# Mutating a nanobody against a HicB-like antitoxin

The target was the HicB-like antitoxin of toxin-antitoxin system domain-containing protein.

Target sequence: MHRFLVVIEKANNNYSAYSPDLPGCVATGSTREEAEKNIYEAIEMHVQGLLEDNLPIPESESFAEYVAIAEKSSTSSEVV

Starting nanobody, numbered sequentially along the chain: EVQLVESGGGVVQPGGSLRLSCAASGFTLSDAYTYWYRQAAGIERELIASISKQGAPWYVDSVKGRFTISRDNSENTMYLQMNSLRAEDTGLYYCAANVKREDGRGRRYWGQGTLVTVSS

This is the structural model for those sequences.
């Protein structure tokens, strides 16, 4: 089983989706849900193609985190 | 039955332009995910551009702004317009397609490649 991070971004009039560890795997959709479905298919077909050609599957090395940055100085201690 | 045939390679001077074609048969391009790769001597194939089923393009940074991938569904042909060519763009250019077969699984097909030489 292979796992890949998917990033979905709001564009002008649609959503775009990609995986940082799979260059060239991109998709769009008119809704976030459609973009999710489409990037899943793109990744599935890309990985299946690599497997059938006996080509290496890229390692899933990407991670995503949200970082909270204060706009003003604060006395708050570090959290989470 | 599935075939991909590249054409349009040749010798150009730096700063010149070429348009590569990838004619597909045995499947419909708009039902597939398609790609351009290139391979310089002694180096592994490098993915340089792709176009999704929905028509969304992707480019590797080294060609972004200079190369444009496109698809003409009426001709069942994918193109790569290459502008502002540099010596480092020299190599064999391959098209590839991930096609869903009747059993629901994807398979990748490759063309034979077309040679691009950028020399002064």
């Amino acid at each position: 089983m292979h796992r890949f991070l998917v990033v979905i971004e709001k564009a002008n009039n649609n959503y775009s989706a990609y995986s940082p560890d799979l260059p060239g795997c991109v998709a769009t959709g008119s809704t976030r849900e459609e973009a999710e479905k489409n990037i899943y298919e793109a990744i599935e077909m890309h990985v299946q193609g690599l497997l059938e050609d006996n080509l290496p599957i890229p390692e899933s090395e990407s991670f995503a985190e949200y970082v909270a940055i204060a706009e003003k100085s604060s006395t708050s201690s570090e959290v989470v | 039955e599935v075939q991909l045939v590249e054409s349009g390679g040749g010798v150009v001077q730096p700063g010149g332009s070429l348009r590569l074609s990838c004619a597909a048969s045995g499947f419909t391009l708009s039902d597939a995910y398609t790609y351009w790769y290139r391979q310089a001597a002694g180096i592994e194939r490098e993915l340089i551009a792709s176009i999704s089923k929905q028509g969304a393009p992707w480019y590797v940074d080294s060609v972004k702004g200079r190369f444009t991938i496109s698809r003409d569904n009426s001709e069942n042909t994918m193109y790569l317009q290459m502008n502002s060519l540099r010596a480092e763009d020299t190599g064999l250019y391959y098209c590839a397609a991930n096609v869903k077969r009747e059993d629901g699984r994807g398979r990748r097909y490759w063309g034979q490649g077309t040679l691009v030489t950028v020399s002064s």

All structures and binding changes here were computed, and none was checked by experiment.

## Round 1: P57Y + N98Q

The binder's Pro57, in CDR2, grazed target Val26, while its Asn98, in CDR3, lay against target Met45 and hydrogen-bonded to that residue's backbone. Predicted binding was essentially unchanged, and the starting design was kept. Tyr57 remained at the fringe and Gln98 repeated the old contacts, suggesting that either amide fitted. Binder Ala56 also reached target Val26 and Ala27.

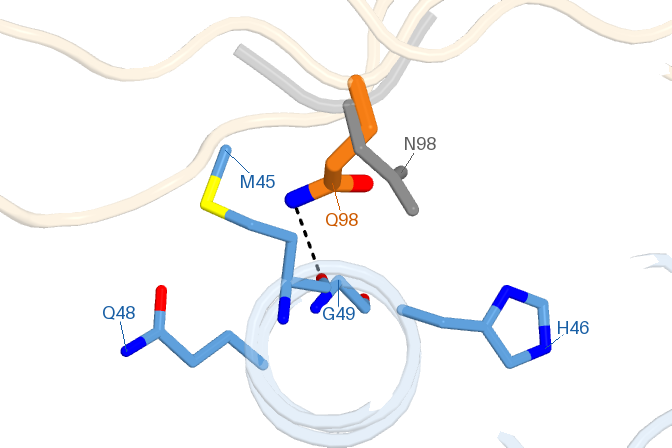
N98Q beside target Met45, His46, Gln48 and Gly49, with the old side chain gray, the new one orange and target residues blue. The close-ups each come from a single predicted structure, whose polar contacts are dashed; the text goes by what most predictions agree on, which may be fewer bonds.

## Round 2: Y33I + K53L

In the binder's CDR1, Tyr33 touched target Glu41, Ala42 and Met45 and hydrogen-bonded to Glu41, which also formed a salt bridge with binder Lys53. The variant was predicted to bind more tightly and became the best design so far. Ile33 rested on Ala42 and Met45, and Leu53 on Glu41. A gain despite losing polar bonds suggested that this helical face suited aliphatic side chains, although neither mutation was tested alone.

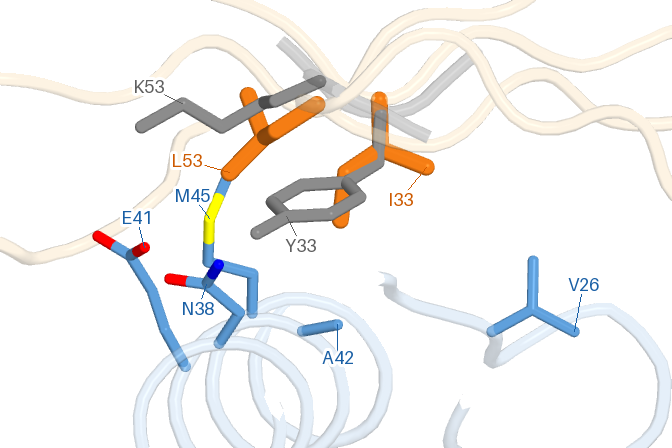
Y33I + K53L with target Val26, Asn38, Glu41, Ala42 and Met45.

## Round 3: N98A + K100R

Binder Asn98 held the backbone of target Met45, and binder Lys100 lay along Met45 and formed a salt bridge with target Glu41. The calculation showed no clear preference, so neither mutation was kept. Ala98 lost the hydrogen bond but still touched Met45, and Arg100 preserved the bridge. Binder Arg108 traded its salt bridge with target Asp53 for hydrogen bonds to target His46, which may have compensated.

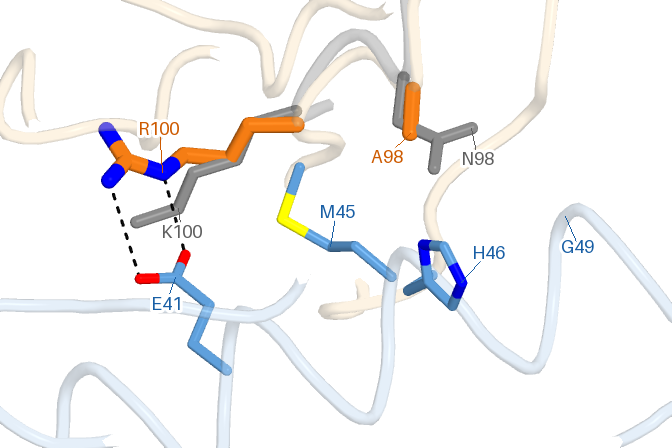
N98A + K100R near target Glu41, Met45, His46 and Gly49.

## Round 4: Y35H + R108H

The binder's Tyr35 hydrogen-bonded to target His46, while its Arg108 covered target Gly49 and paired with Asp53. The predicted effect was strongly negative, and the mutations were discarded. His35 now touched target Gly24 and His108 touched His46, while binder Ile33, Ser50 and Trp58 each lost a contact. The shorter histidines probably could not span the original distances, unsettling the wider interface.

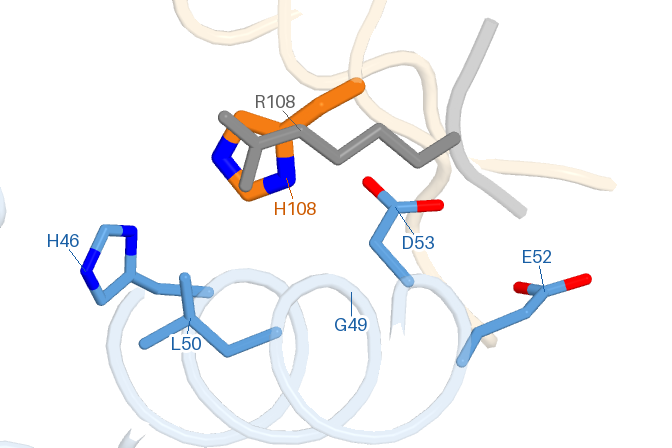
R108H among target His46, Gly49, Leu50, Glu52 and Asp53.

## Round 5: K100R

Binder Lys100 ran alongside target Glu41 and Met45, its charge paired with the glutamate. By the model, the variant was about as likely to bind as the best design so far, and lysine stayed. Arg100 retained the salt bridge but not the close packing, suggesting that the positive charge mattered more than the exact shape.

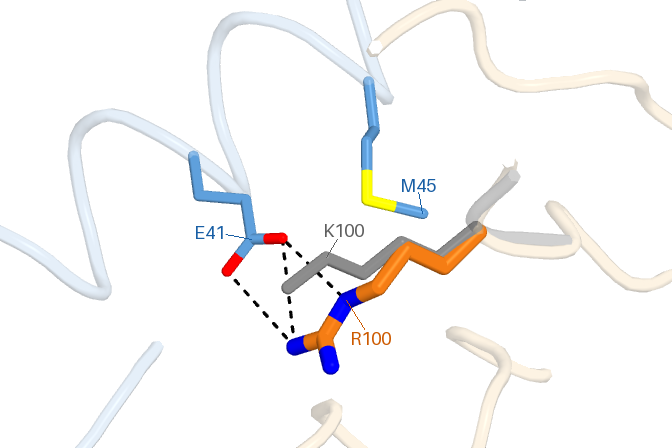
K100R with target Glu41 and Met45.

## Round 6: S50T + G106A

Binder Ser50 hydrogen-bonded to the backbone of target Gly24, and the backbone of binder Gly106 bonded to target Gln48. The predicted effect was neutral, and the pair was not carried forward. Thr50 lost its bond and only brushed Gly24, whereas Ala106 kept its bond and reached target Met45. A loss at one site may have cancelled a gain at the other.

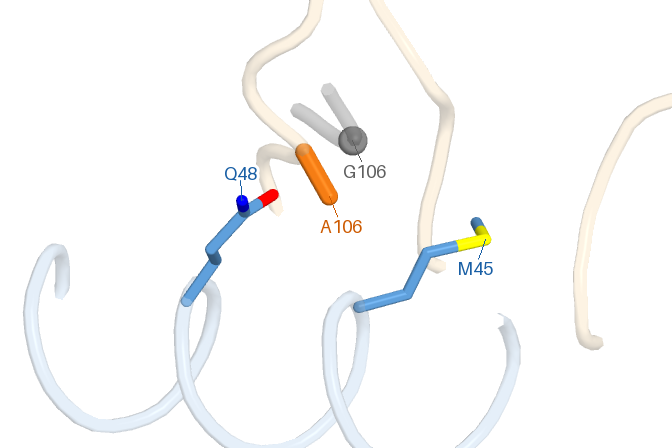
G106A beside target Met45 and Gln48.

## Round 7: I33D + K100E

The binder's Ile33 sat on target Ala42 and Met45, and its Lys100 paired with target Glu41. This variant was far less likely to bind, by the model, and was dropped. It could not be placed reliably on the target, leaving only chemical inference: aspartate would bring charge onto a nonpolar patch, and glutamate would repel Glu41.

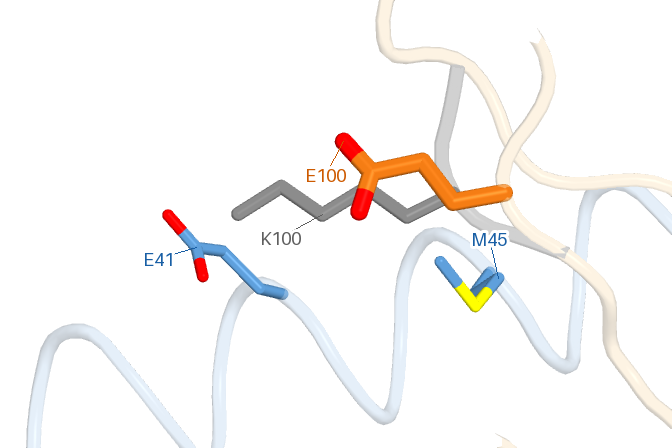
K100E near target Glu41 and Met45.

## Round 8: N98A

Binder Asn98 contacted target Met45 and hydrogen-bonded to its backbone. Predicted binding hardly moved, so asparagine remained. As in round 3, Ala98 still touched Met45, binder Tyr35 settled against target His46, and binder Arg108 left target Asp53 for the His46 backbone. The bond from Asn98 thus appeared dispensable, perhaps because its neighbors could adjust.

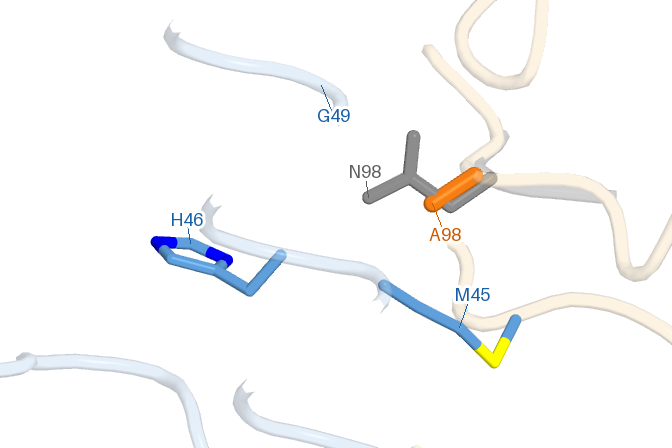
N98A with target Met45, His46 and Gly49.

## Round 9: Y35H + R105Y

Binder Tyr35 bonded to target His46, while binder Arg105 only skimmed target Gln48. The calculation disfavored the pair, and it was set aside. Tyr105 lay against Gln48, but His35 had no lasting contact, and binder Ser50 and Asn98 lost their bonds to the target backbone. With round 4, this pointed to a need for Tyr35, though Y35H was never isolated.

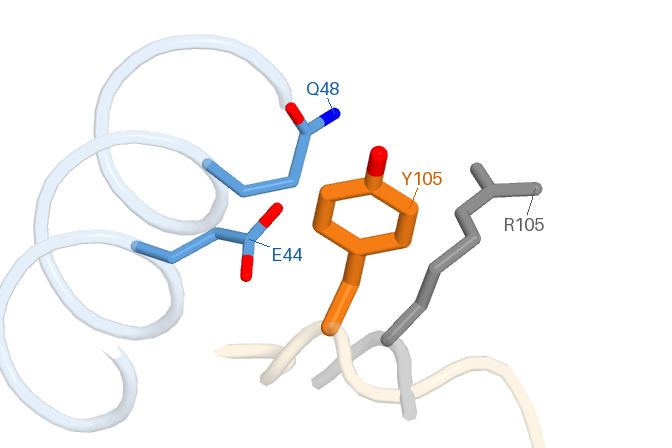
R105Y beside target Glu44 and Gln48.

## Round 10: L53N + R105Q

The binder's Leu53 leaned on target Glu41, and its Arg105 made marginal contact with target Gln48. Much weaker binding was predicted, so both original residues stayed. No dependable arrangement of the complex emerged to explain why. Losing nonpolar surface at position 53 was one possibility, but its effect could not be separated from that of Gln105.

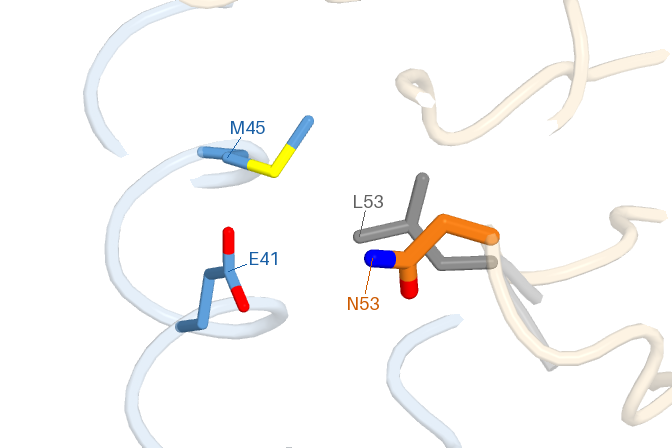
L53N with target Glu41 and Met45.

## Round 11: V99R + R105I

Two CDR3 residues of the binder, Val99 and Arg105, lightly touched target Met45 and Gln48, respectively. The mutations were neither favored nor disfavored by the calculation and were not retained. Arg99 stayed peripheral, while Ile105 fitted against Gln48. Binder Arg108 exchanged its bridge with target Asp53 for a bond to His46, so gains and losses may have balanced.

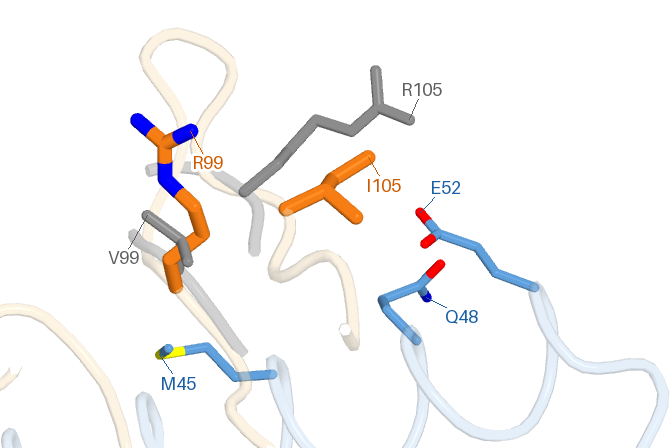
V99R + R105I near target Met45, Gln48 and Glu52.

## Round 12: G106A

Binder Gly106 engaged target Gln48 only through a backbone hydrogen bond. The predicted effect was positive, and G106A joined Y33I + K53L in the best design so far. Ala106 kept the bond and nestled against target Met45 and Gln48, its methyl group probably filling a small gap. Binder Arg107 gained a salt bridge with target Glu52 as Arg108 lost its own with target Asp53. In hindsight, S50T had probably masked this benefit in round 6.

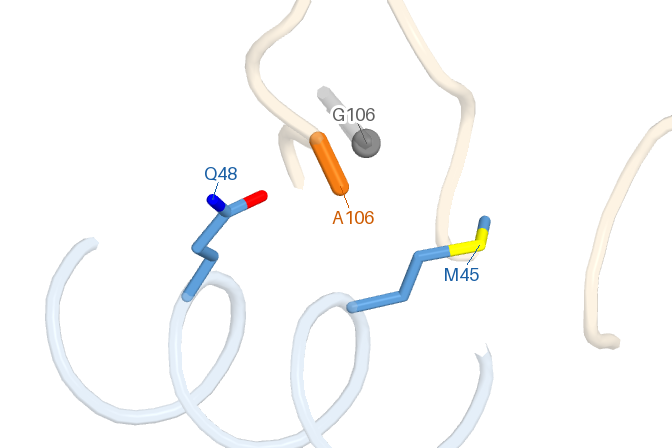
G106A with target Met45 and Gln48.

## Round 13: P57T + R105I

Binder Pro57 had no persistent contact, and binder Arg105 just reached target Gln48. The calculation favored this variant, making it the best design so far. Ile105 pressed against Gln48, and Thr57 grazed target Val26. Binder Ala56 met target Val26 and Ala27, while binder Leu53 left target Glu41 and lay on Met45.

Closer packing at the edges may have helped. However, similar contacts had brought no net gain in rounds 1 and 11, so the benefit seemed to depend on context, and neither mutation could take sole credit.

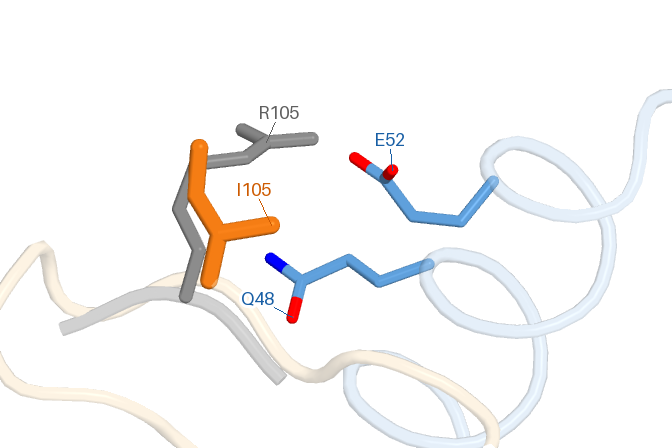
R105I beside target Gln48 and Glu52.

## Round 14: I33K

Binder Ile33 covered the nonpolar side chains of target Ala42 and Met45. Lysine made the design far less likely to bind, by the model, and was rejected. No reliable complex was obtained. Together with the aspartate variant of round 7, this single mutation suggested that the patch tolerated neither sign of charge, probably because burying a charge means stripping away its water.

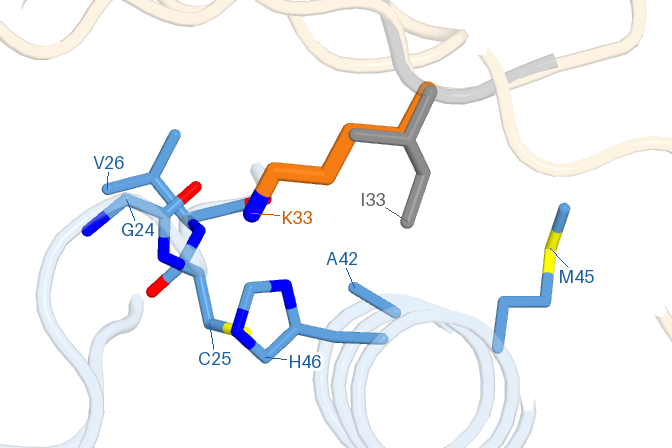
I33K laid onto the earlier design's pose, with target Gly24, Cys25, Val26, Ala42, Met45 and His46.

## Round 15: W58Y + I105N

The binder's Trp58 spread across target Pro23, Gly24 and Val26, and its Ile105 rested on target Gln48. The variant was predicted to bind more weakly and was not kept. Tyr58 reached the same residues, but Asn105 nearly lost touch with Gln48. A smaller ring, poorer packing at position 105, or both could have been responsible.

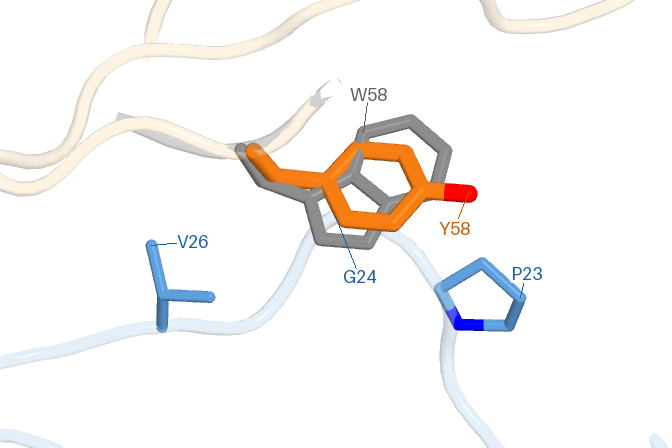
W58Y with target Pro23, Gly24 and Val26.

## Round 16: Q54L + W58T

In the binder's CDR2, Gln54 touched target Asn38, and Trp58 covered target Pro23, Gly24 and Val26. The pair was strongly disfavored by the calculation and was dropped. The model found no trustworthy placement for it. Threonine would cover much less surface than an aromatic ring, which could explain a larger loss than in round 15, although Leu54 may have contributed.

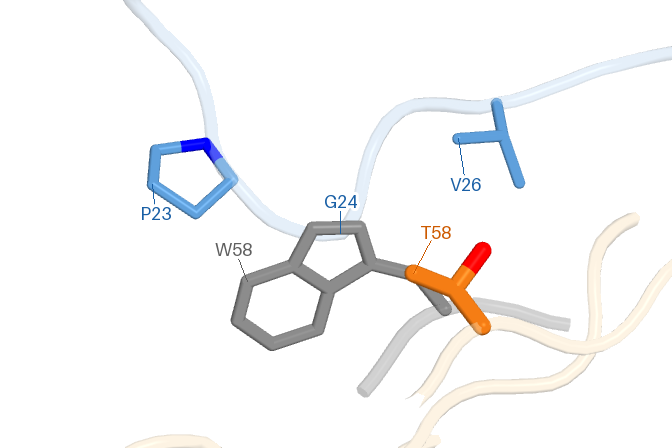
W58T near target Pro23, Gly24 and Val26.

## Round 17: N98S + R107E

Binder Asn98 bonded to the backbone of target Met45, while binder Arg107 by now only brushed target Glu52. The predicted effect was negative, leaving the best design so far unchanged. Ser98 made only faint contact with Met45, and Glu107 placed a negative charge close to Glu52. Since alanine had earlier been tolerated at position 98, repulsion was the likelier cause.

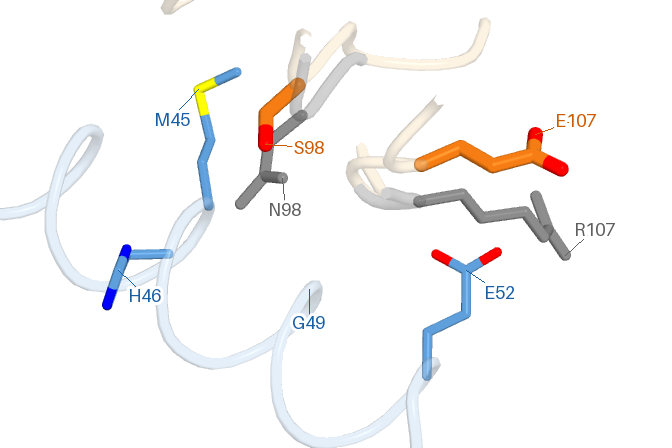
N98S + R107E with target Met45, His46, Gly49 and Glu52.

## Round 18: L53T + N98P

Both binder residues engaged target Met45, Leu53 by packing and Asn98 by a hydrogen bond to its backbone. The variant was predicted to bind far more weakly and was discarded. Pro98 touched Met45, but Thr53 made no stable contact. Binder Ile33 came away from target Ala42 and Met45, and binder Lys100 lost its bridge with target Glu41. Proline may have distorted CDR3, although replacing Leu53 with a polar residue had also accompanied a large loss in round 10.

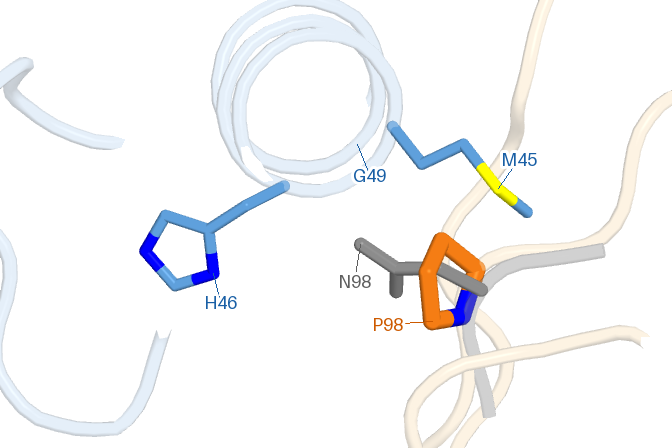
N98P beside target Met45, His46 and Gly49.

## The resulting design

The best design overall came from round 13 and carried Y33I + K53L + P57T + R105I + G106A. It was predicted to bind far more tightly than the starting nanobody, with moderate confidence in the modelled interface.

Final sequence: EVQLVESGGGVVQPGGSLRLSCAASGFTLSDAITYWYRQAAGIERELIASISLQGATWYVDSVKGRFTISRDNSENTMYLQMNSLRAEDTGLYYCAANVKREDGIARRYWGQGTLVTVSS

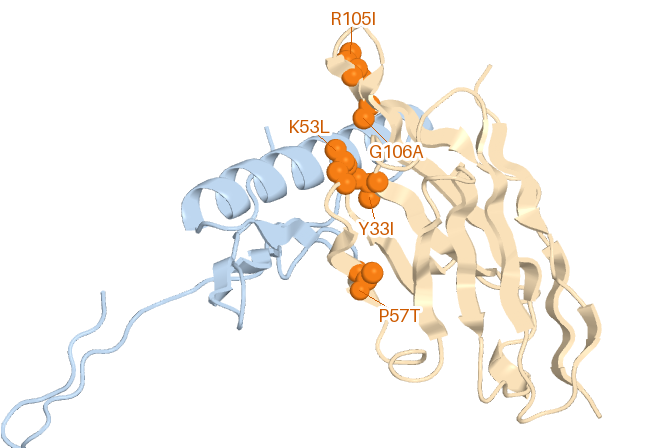
The whole final complex, with the target pale blue, the binder pale orange and side chains that differ from the start as orange spheres.

## What this target wants from a binder

The predictions favored nonpolar packing along the target helix bearing Ala42, Met45 and Gln48. On the binder, that meant aliphatic side chains at positions 33 and 53, a small alanine at 106 and, less certainly, isoleucine at 105. They also favored a large aromatic residue, binder Trp58, over target Pro23, Gly24 and Val26.

Around this core, the favored designs kept hydrogen bonds from binder Tyr35 to target His46 and from binder Ser50 to the target Gly24 backbone. Binder position 100 offered a positive charge to target Glu41, with lysine and arginine serving about equally. Binder Arg108 and Trp110 met target Asp53, though their individual importance was untested. Binder position 98 accepted asparagine, glutamine or alanine.

The calculation argued against charge at binder position 33 and acidic residues facing target Glu41 or Glu52. It also disfavored variants with histidine at 35, small polar residues at 53, smaller side chains at 58 or proline at 98. Apart from lysine at 33, these warnings came from paired mutations, so the blame placed on each position remained an inference.